# Substitutions in a minibinder against arsenate reductase

The starting design is a 69-residue, three-helix minibinder that lays its second helix against arsenate reductase, with helices 1 and 3 contributing at the edges. Every structure and outcome here is a prediction, with no measured affinity behind it.

Target sequence: MTVSPENEGWVPDACTLPTAQQPTRIAEFDRLFAESARTARRMGPGRLELVLDPVAEPVARDLAARESSCCSFFSFDFATTEAGLVMGVGVPDTYADVLDAFAARADAAIGGPR

Starting binder: SEEEKEEIRRRLVKRALEMLEEARREKPPDYFYFEFYAVIAQAKENGVSPEIIEELKRRIKEIQRSNNQ

Computed backbone of the complex, before any changes:
């Protein structure tokens, strides 16, 4: 059994909201996107891929790790490519609206004025 | 049990409705929308009807548009 019975009897805590930390985390992702993101491409309802400047890898990996530990529905993966560092962001398909919001922030930062 | 599942569904819908009321009273911070859509996703996973899900989504979009003006 991989899931506790108590988790099934109440509102799941997949990203239960220590609200004091969420504004800081969003700002860190916004900064990563603004400083380092080159492109964002939606691969499906549960998958987003960003190409980042390779210099951002330590920051991106740290943010991804912290987000995964807080919000278990996010998954992140990284691959180095000729186009740059590809950060893959995944959610279950039922969380597509959350990924939409995440992607919109990335698109705004990439396409916005510098 | 089915009783426990129904209670989870009811609590998730109640939580979403409370968030909508809060957002109507005061412009929420940006992270609020991530929280709201996570509650919606949990409601979907727990079997809340598509009709209720779509109505909740319609309401938050209306509020979001109003707050961005």
């Amino acid at each position: 059994m991989t899931v506790s019975p108590e988790n099934e009897g109440w509102v799941p805590d997949a990203c239960t909201l220590p609200t004091a930390q969420q504004p800081t985390r969003i700002a860190e992702f916004d900064r990563l996107f603004a400083e380092s993101a080159r492109t964002a491409r939606r691969m499906g309802p549960g998958r987003l891929e960003l190409v980042l400047d390779p210099v951002a890898e330590p920051v991106a990996r740290d943010l991804a790790a912290r987000e995964s530990s807080c919000c278990s529905f996010f998954s992140f993966d990284f691959a180095t490519t000729e186009a740059g560092l590809v950060m893959g962001v995944g959610v279950p398909d039922t969380y597509a609206d959350v990924l939409d919001a995440f992607a919109a922030r990335a698109d705004a930062a990439i396409g916005g004025p510098r | 049990s089915e009783e426990e599942k129904e209670e989870i569904r009811r609590r998730l819908v109640k939580r979403a409705l409370e968030m909508l009321e809060e957002a109507r009273r005061e412009k929420p911070p940006d992270y609020f929308y991530f929280e709201f859509y996570a509650v919606i996703a949990q409601a979907k996973e727990n079997g809340v009807s598509p009709e209720i899900i779509e109505e909740l989504k319609r309401r938050i979009k209306e509020i979001q548009r109003s707050n961005n003006q």

On binder helix 2, Tyr31 and Phe34 share target Ile26, Tyr37 rests on target Asp97 and Val98, and Asp30 pairs with target Arg105. Binder Gln42 hydrogen-bonds to the target's Pro12 backbone, and binder Glu45 to its Tyr95. Binder Lys44 and Lys57 both form salt bridges with target Asp97.

Each mutant carries substitutions in the binder and is compared with the parent sequence, meaning the best design so far.

## Glu35→Gln

Glu35, on helix 2, only grazes target Leu17 and Gln22. The mutant ranks better and becomes the parent sequence. Gln35 hydrogen-bonds to target Gln22, while binder Tyr31 gains packing on target Cys15 and Leu17 and a hydrogen bond to target Glu67. A neutral amide probably suits this partly nonpolar spot better than a charge.

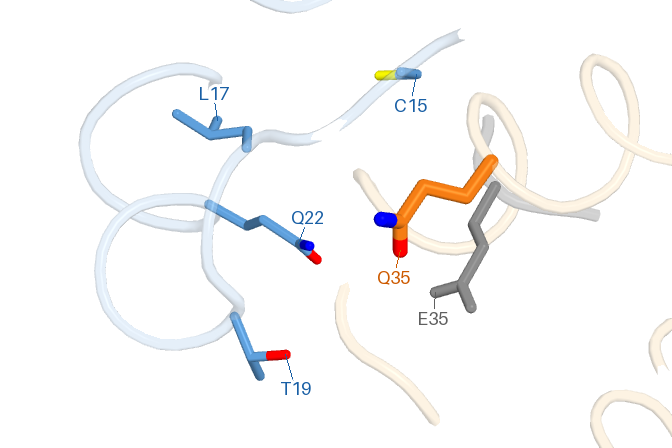
Glu35→Gln near target Leu17 and Gln22, with the old side chain gray, the new one orange and target residues blue. Each close-up shows one of several predicted models, with close polar atoms joined by dashes; a bond that most other predictions lack is treated as absent in the text.

## Leu12→Tyr + Tyr31→Thr

Leu12, on helix 1, leans on target Val11. Tyr31 nestles among target Cys15, Leu17, Gln22 and Ile26 and bonds to target Glu67. By the model, this mutant is far less likely to bind, and it cannot be placed reliably. Threonine is probably too short to replace the ring, though either substitution could be responsible.

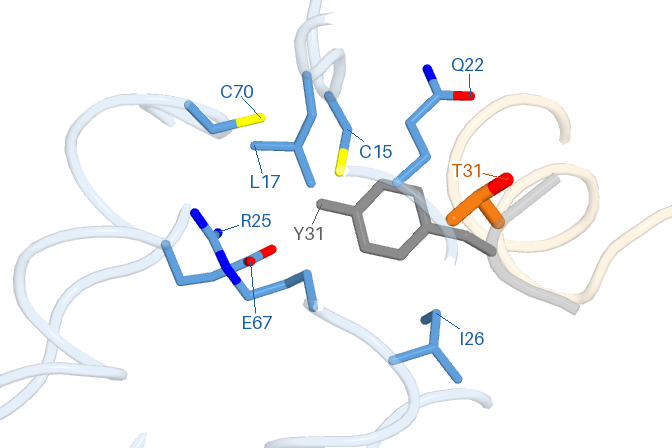
Tyr31→Thr with target Cys15, Leu17, Gln22, Ile26 and Glu67.

## Pro29→Leu + Ala41→Gly

Pro29, in the loop before helix 2, brushes target Gln22, and Ala41, within that helix, sits against target Tyr95. The calculation favors the pair, and both are carried forward. The new residues touch the target only lightly, but binder Gln42 now packs against target Tyr95, and binder Lys44 against target Thr94. Removing the methyl may let these neighbors settle closer, although neither substitution is tested alone.

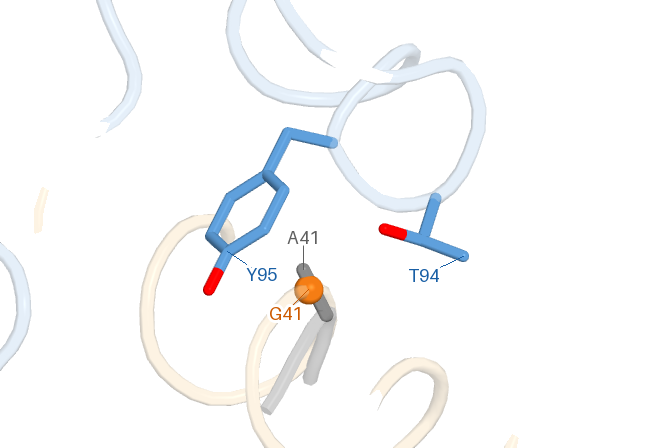
Ala41→Gly beside target Thr94 and Tyr95.

## Tyr31→Phe

Tyr31 combines ring packing with a hydrogen bond to target Glu67. This mutant ranks worse. Phenylalanine keeps target Leu17, Gln22 and Ile26 but loses that bond and the contact with target Cys15, suggesting that the hydroxyl helps anchor the ring.

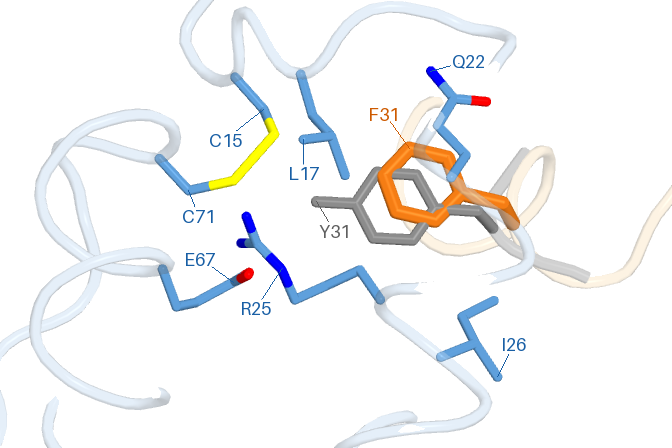
Tyr31→Phe among target Cys15, Leu17, Gln22, Ile26 and Glu67.

## Phe34→Ser + Lys57→Tyr

Phe34 covers target Ile26, Ala101 and Phe102, while Lys57 reaches from helix 3 to target Asp97. Together the substitutions are predicted to be very harmful, and no dependable binding geometry emerges. Giving up both a hydrophobic anchor and a salt bridge is the likely cause, but their shares cannot be separated.

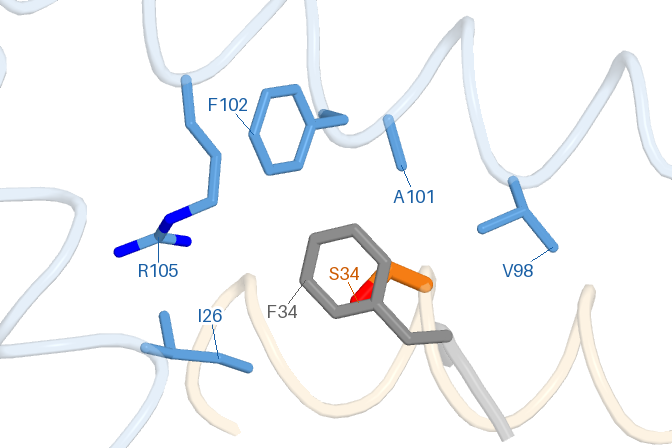
Phe34→Ser facing target Ile26, Ala101 and Phe102.

## Glu45→Leu

Glu45, late in helix 2, lies against target Tyr95 and hydrogen-bonds to it. Leucine is strongly disfavored by the calculation. It merely skims target Thr94, and the binder shifts, with helix 1 losing its packing on target Val11. The polar contact, which leucine cannot make, may hold the binder in register.

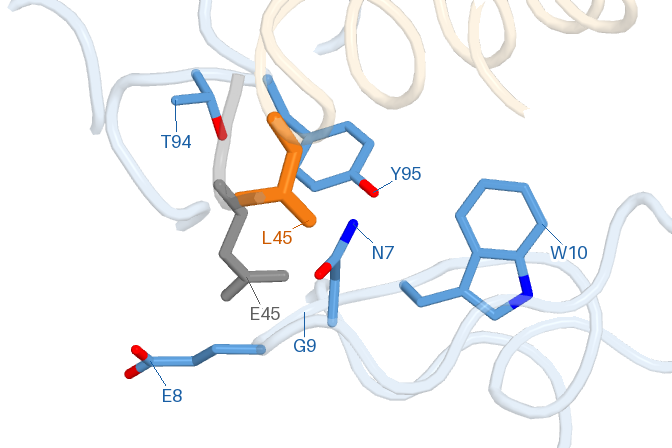
Glu45→Leu with target Trp10, Thr94 and Tyr95.

## Arg15→Trp + Gln42→Thr

Arg15, on helix 1, has no consistent partner in this parent sequence. Gln42 bonds to the target's Pro12 backbone and touches its Asp13, Ala14 and Tyr95. The mutant ranks far worse. In a displaced binder, Trp15 meets target Val3 and Pro5, and Thr42 bonds to target Tyr95 instead. The lost backbone bond may matter, as may the bulky tryptophan.

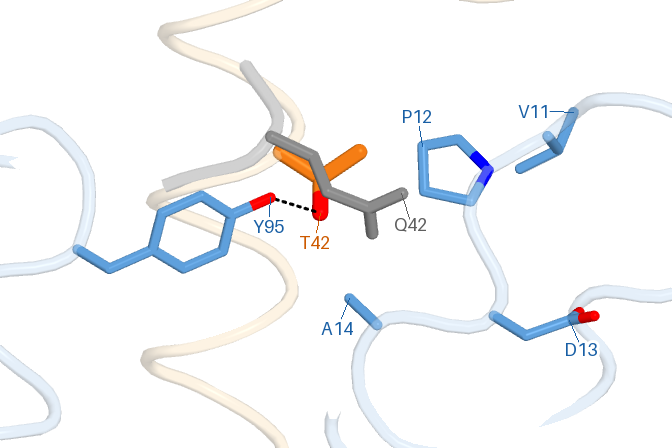
Gln42→Thr near target Pro12, Asp13, Ala14 and Tyr95.

## Phe34→Lys

Phe34 occupies the nonpolar patch formed by target Ile26, Ala101 and Phe102. Lysine is predicted to diminish binding sharply, and the binder's placement becomes uncertain. This single substitution shows that position 34 matters in its own right, presumably because the patch offers a buried charge little compensation for shedding water.

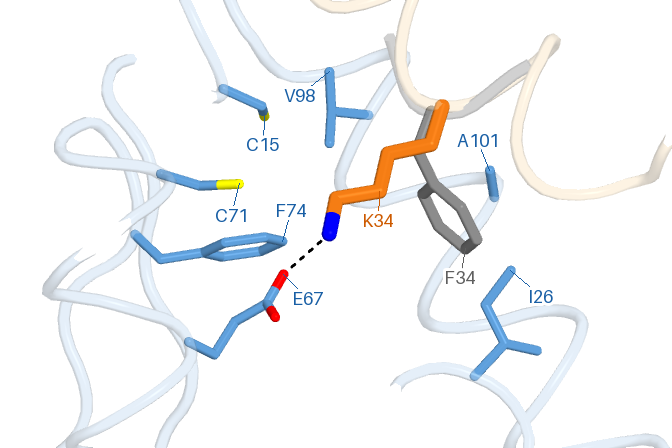
Phe34→Lys with target Ile26, Glu67, Val98 and Ala101.

## Leu12→Gly

Leu12 gives helix 1 a hydrophobic contact with target Val11. The model finds the glycine mutant much less likely to bind. Gly12 hardly reaches target Trp10, the binder moves, and its Ile8 packing and Asp30 salt bridge disappear. Leucine probably braces this edge, and glycine may also loosen the helix.

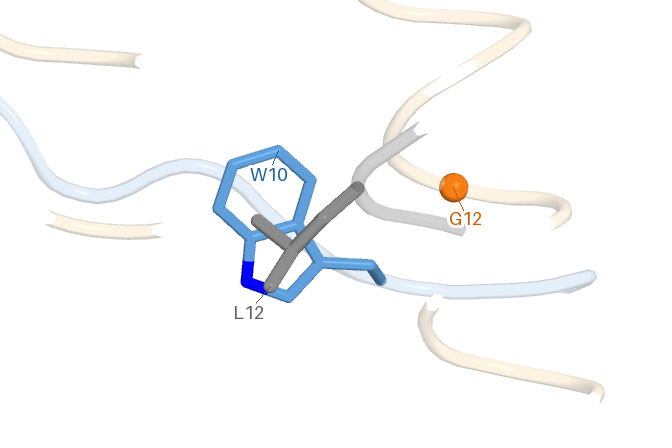
Leu12→Gly near target Trp10, with the old binder superimposed on the new pose.

## Arg11→Asn + Phe34→Trp

Arg11, on helix 1, lies against target Trp10, and Phe34 against target Ile26, Ala101 and Phe102. The combination ranks worse. Asn11 touches target Val11, while Trp34 trades target Ala101 for target Phe29. The larger ring still occupies the patch and may fit less well, but the asparagine could also be to blame.

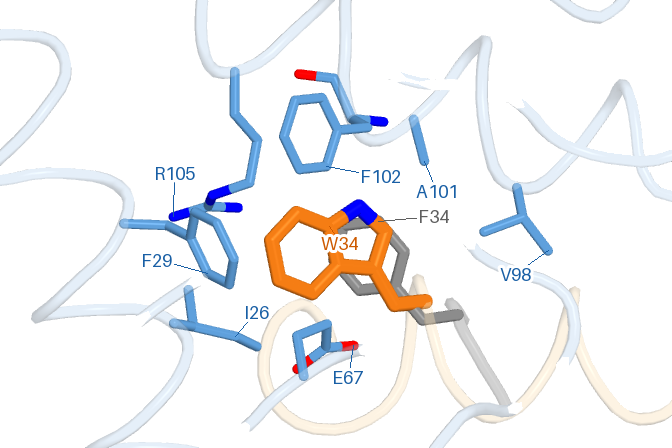
Phe34→Trp among target Ile26, Phe29, Ala101 and Phe102.

## Phe32→Glu

Phe32, on helix 2, makes only glancing contact with target Gln22. The substitution is predicted to be harmful. Glu32 finds no lasting partner, and binder Tyr31 slips from target Cys15 and Leu17 toward target Thr19 and Pro23. The effect looks indirect, perhaps through lost support for the neighboring tyrosine.

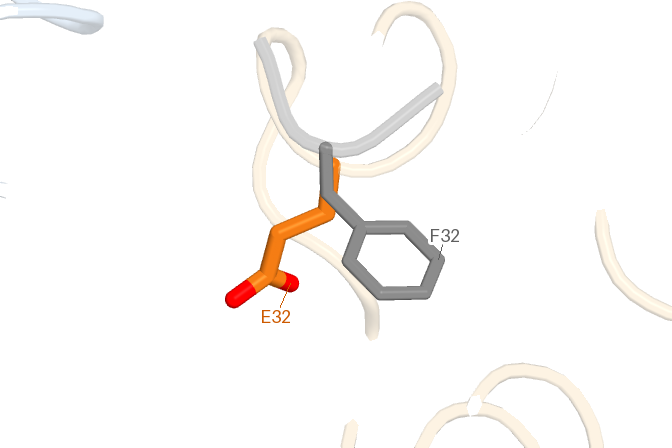
Phe32→Glu, with no target residue near enough to draw.

## Arg11→Glu

Arg11 rests on target Trp10. Reversing its charge is predicted to boost binding, so Glu11 joins the parent sequence. It makes no stable contact with the target, and the contacts do not explain the gain. One possibility is better charge balance along an arginine-rich stretch of helix 1.

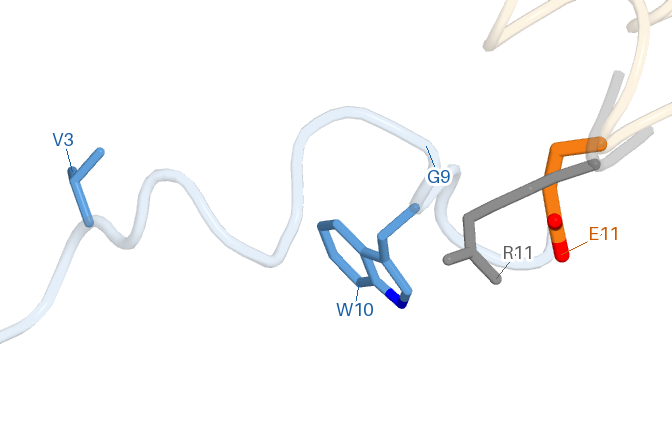
Arg11→Glu near target Val3, Gly9 and Trp10.

## Asp30→Ile

Asp30, at the start of helix 2, forms a salt bridge with target Arg105. The calculation heavily disfavors isoleucine. Ile30 still touches the arginine but cannot complement its charge, which is the likely cost. Binder Gln35 also loses its hydrogen bond to target Gln22.

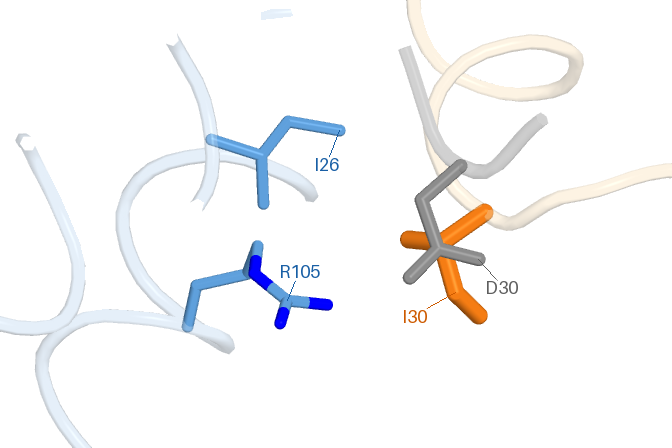
Asp30→Ile beside target Ile26 and Arg105.

## Asp30→Ser

Here the aspartate that pairs with target Arg105 gives way to a small polar residue. The mutant ranks far worse. Ser30 does hydrogen-bond to the arginine, which suggests that polarity alone cannot stand in for a negative charge.

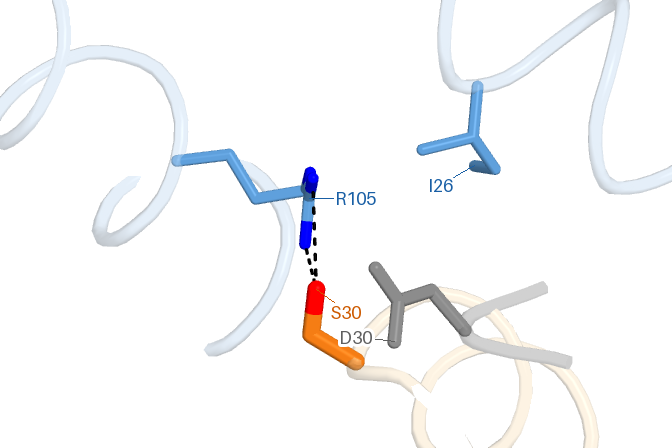
Asp30→Ser with target Ile26 and Arg105.

## Gln42→His

Gln42 sits against target Ala14 and Tyr95 while bonding to the target's Pro12 backbone. Histidine is predicted to be very harmful. It preserves the packing but moves the hydrogen bond to target Tyr95, and binder Arg15 loses a salt bridge it has in this parent sequence with target Asp13. Threonine makes the same switch of bonding partner, so glutamine's reach to the backbone seems important.

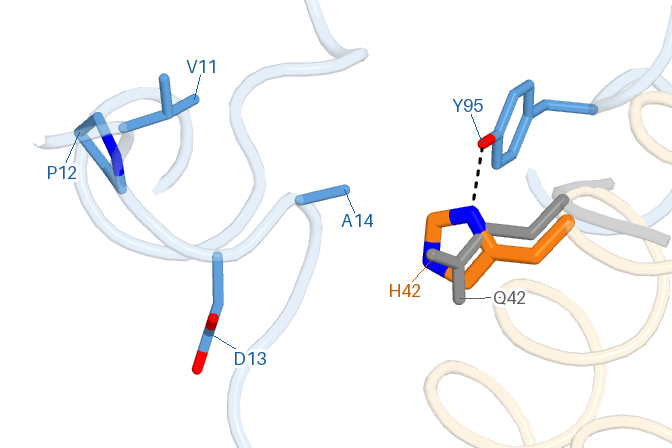
Gln42→His near target Pro12, Ala14 and Tyr95.

## Ala38→Leu

Ala38, midway along helix 2, packs its methyl against target Phe73. With leucine, the design is far less likely to bind, by the model. Leu38 touches the same ring, but the binder shifts and sheds contacts with target Val11, Asp13 and Pro23. The extra bulk probably acts as a wedge.

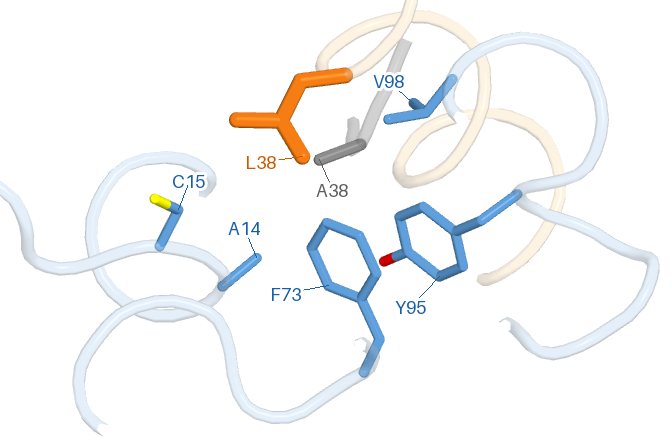
Ala38→Leu among target Ala14, Cys15, Phe73, Tyr95 and Val98.

## Asp30→Tyr

Asp30 supplies the countercharge to target Arg105. Tyrosine is predicted to diminish binding greatly. It lies against the arginine without a salt bridge, and binder Tyr31 loses packing on target Glu67. As with isoleucine and serine, the missing charge is the simplest explanation.

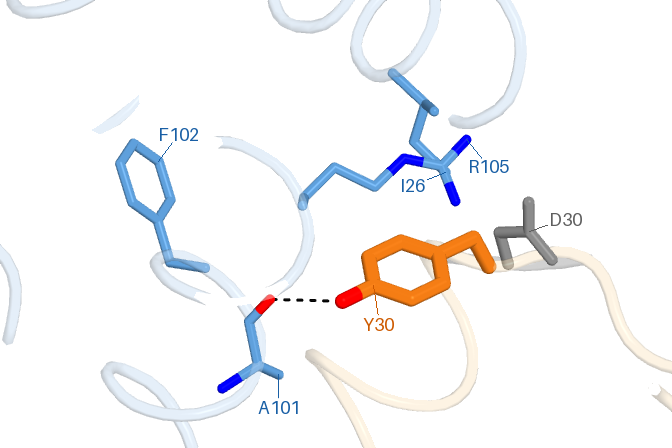
Asp30→Tyr with target Ile26, Ala101, Phe102 and Arg105.

## The resulting design and what the target wants

The best design carries Arg11→Glu + Pro29→Leu + Glu35→Gln + Ala41→Gly. It ranks far better than the start, and its interface is predicted with confidence.

Final binder: SEEEKEEIRRELVKRALEMLEEARREKPLDYFYFQFYAVIGQAKENGVSPEIIEELKRRIKEIQRSNNQ

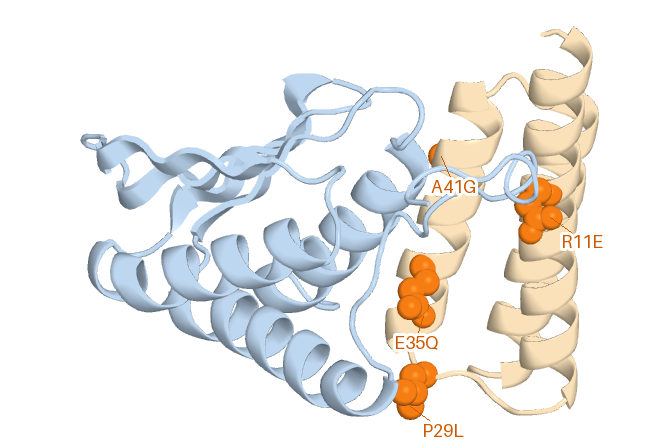
The whole final complex, with the target pale blue, the binder pale orange and side chains that differ from the start as orange spheres.

The predictions favor an interface carried by binder helix 2. At its center, Tyr31 supplies both a ring and a hydroxyl for target Glu67, Phe34 covers the hydrophobic patch around target Ile26, and a small Ala38 leaves room for target Phe73.

Around that core, they favor specific polar partners: binder Asp30 for target Arg105, a neutral Gln35 for target Gln22, Gln42 for the target's Pro12 backbone and Glu45 for target Tyr95. Binder Lys44 and Lys57 pair with target Asp97, though neither is varied alone. Elsewhere on the binder, the model prefers Leu12 against target Val11, Phe32 over glutamate, Glu11 over arginine, and Leu29 with Gly41 as a pair.

By these predictions, the things to avoid in the binder are a positive charge at 34, extra bulk at 38, loss of the side chain at 12 and an uncharged residue at 30. Substitutions at 31, 42 or 45 that give up the existing hydrogen bond are also disfavored, even when much of the packing survives.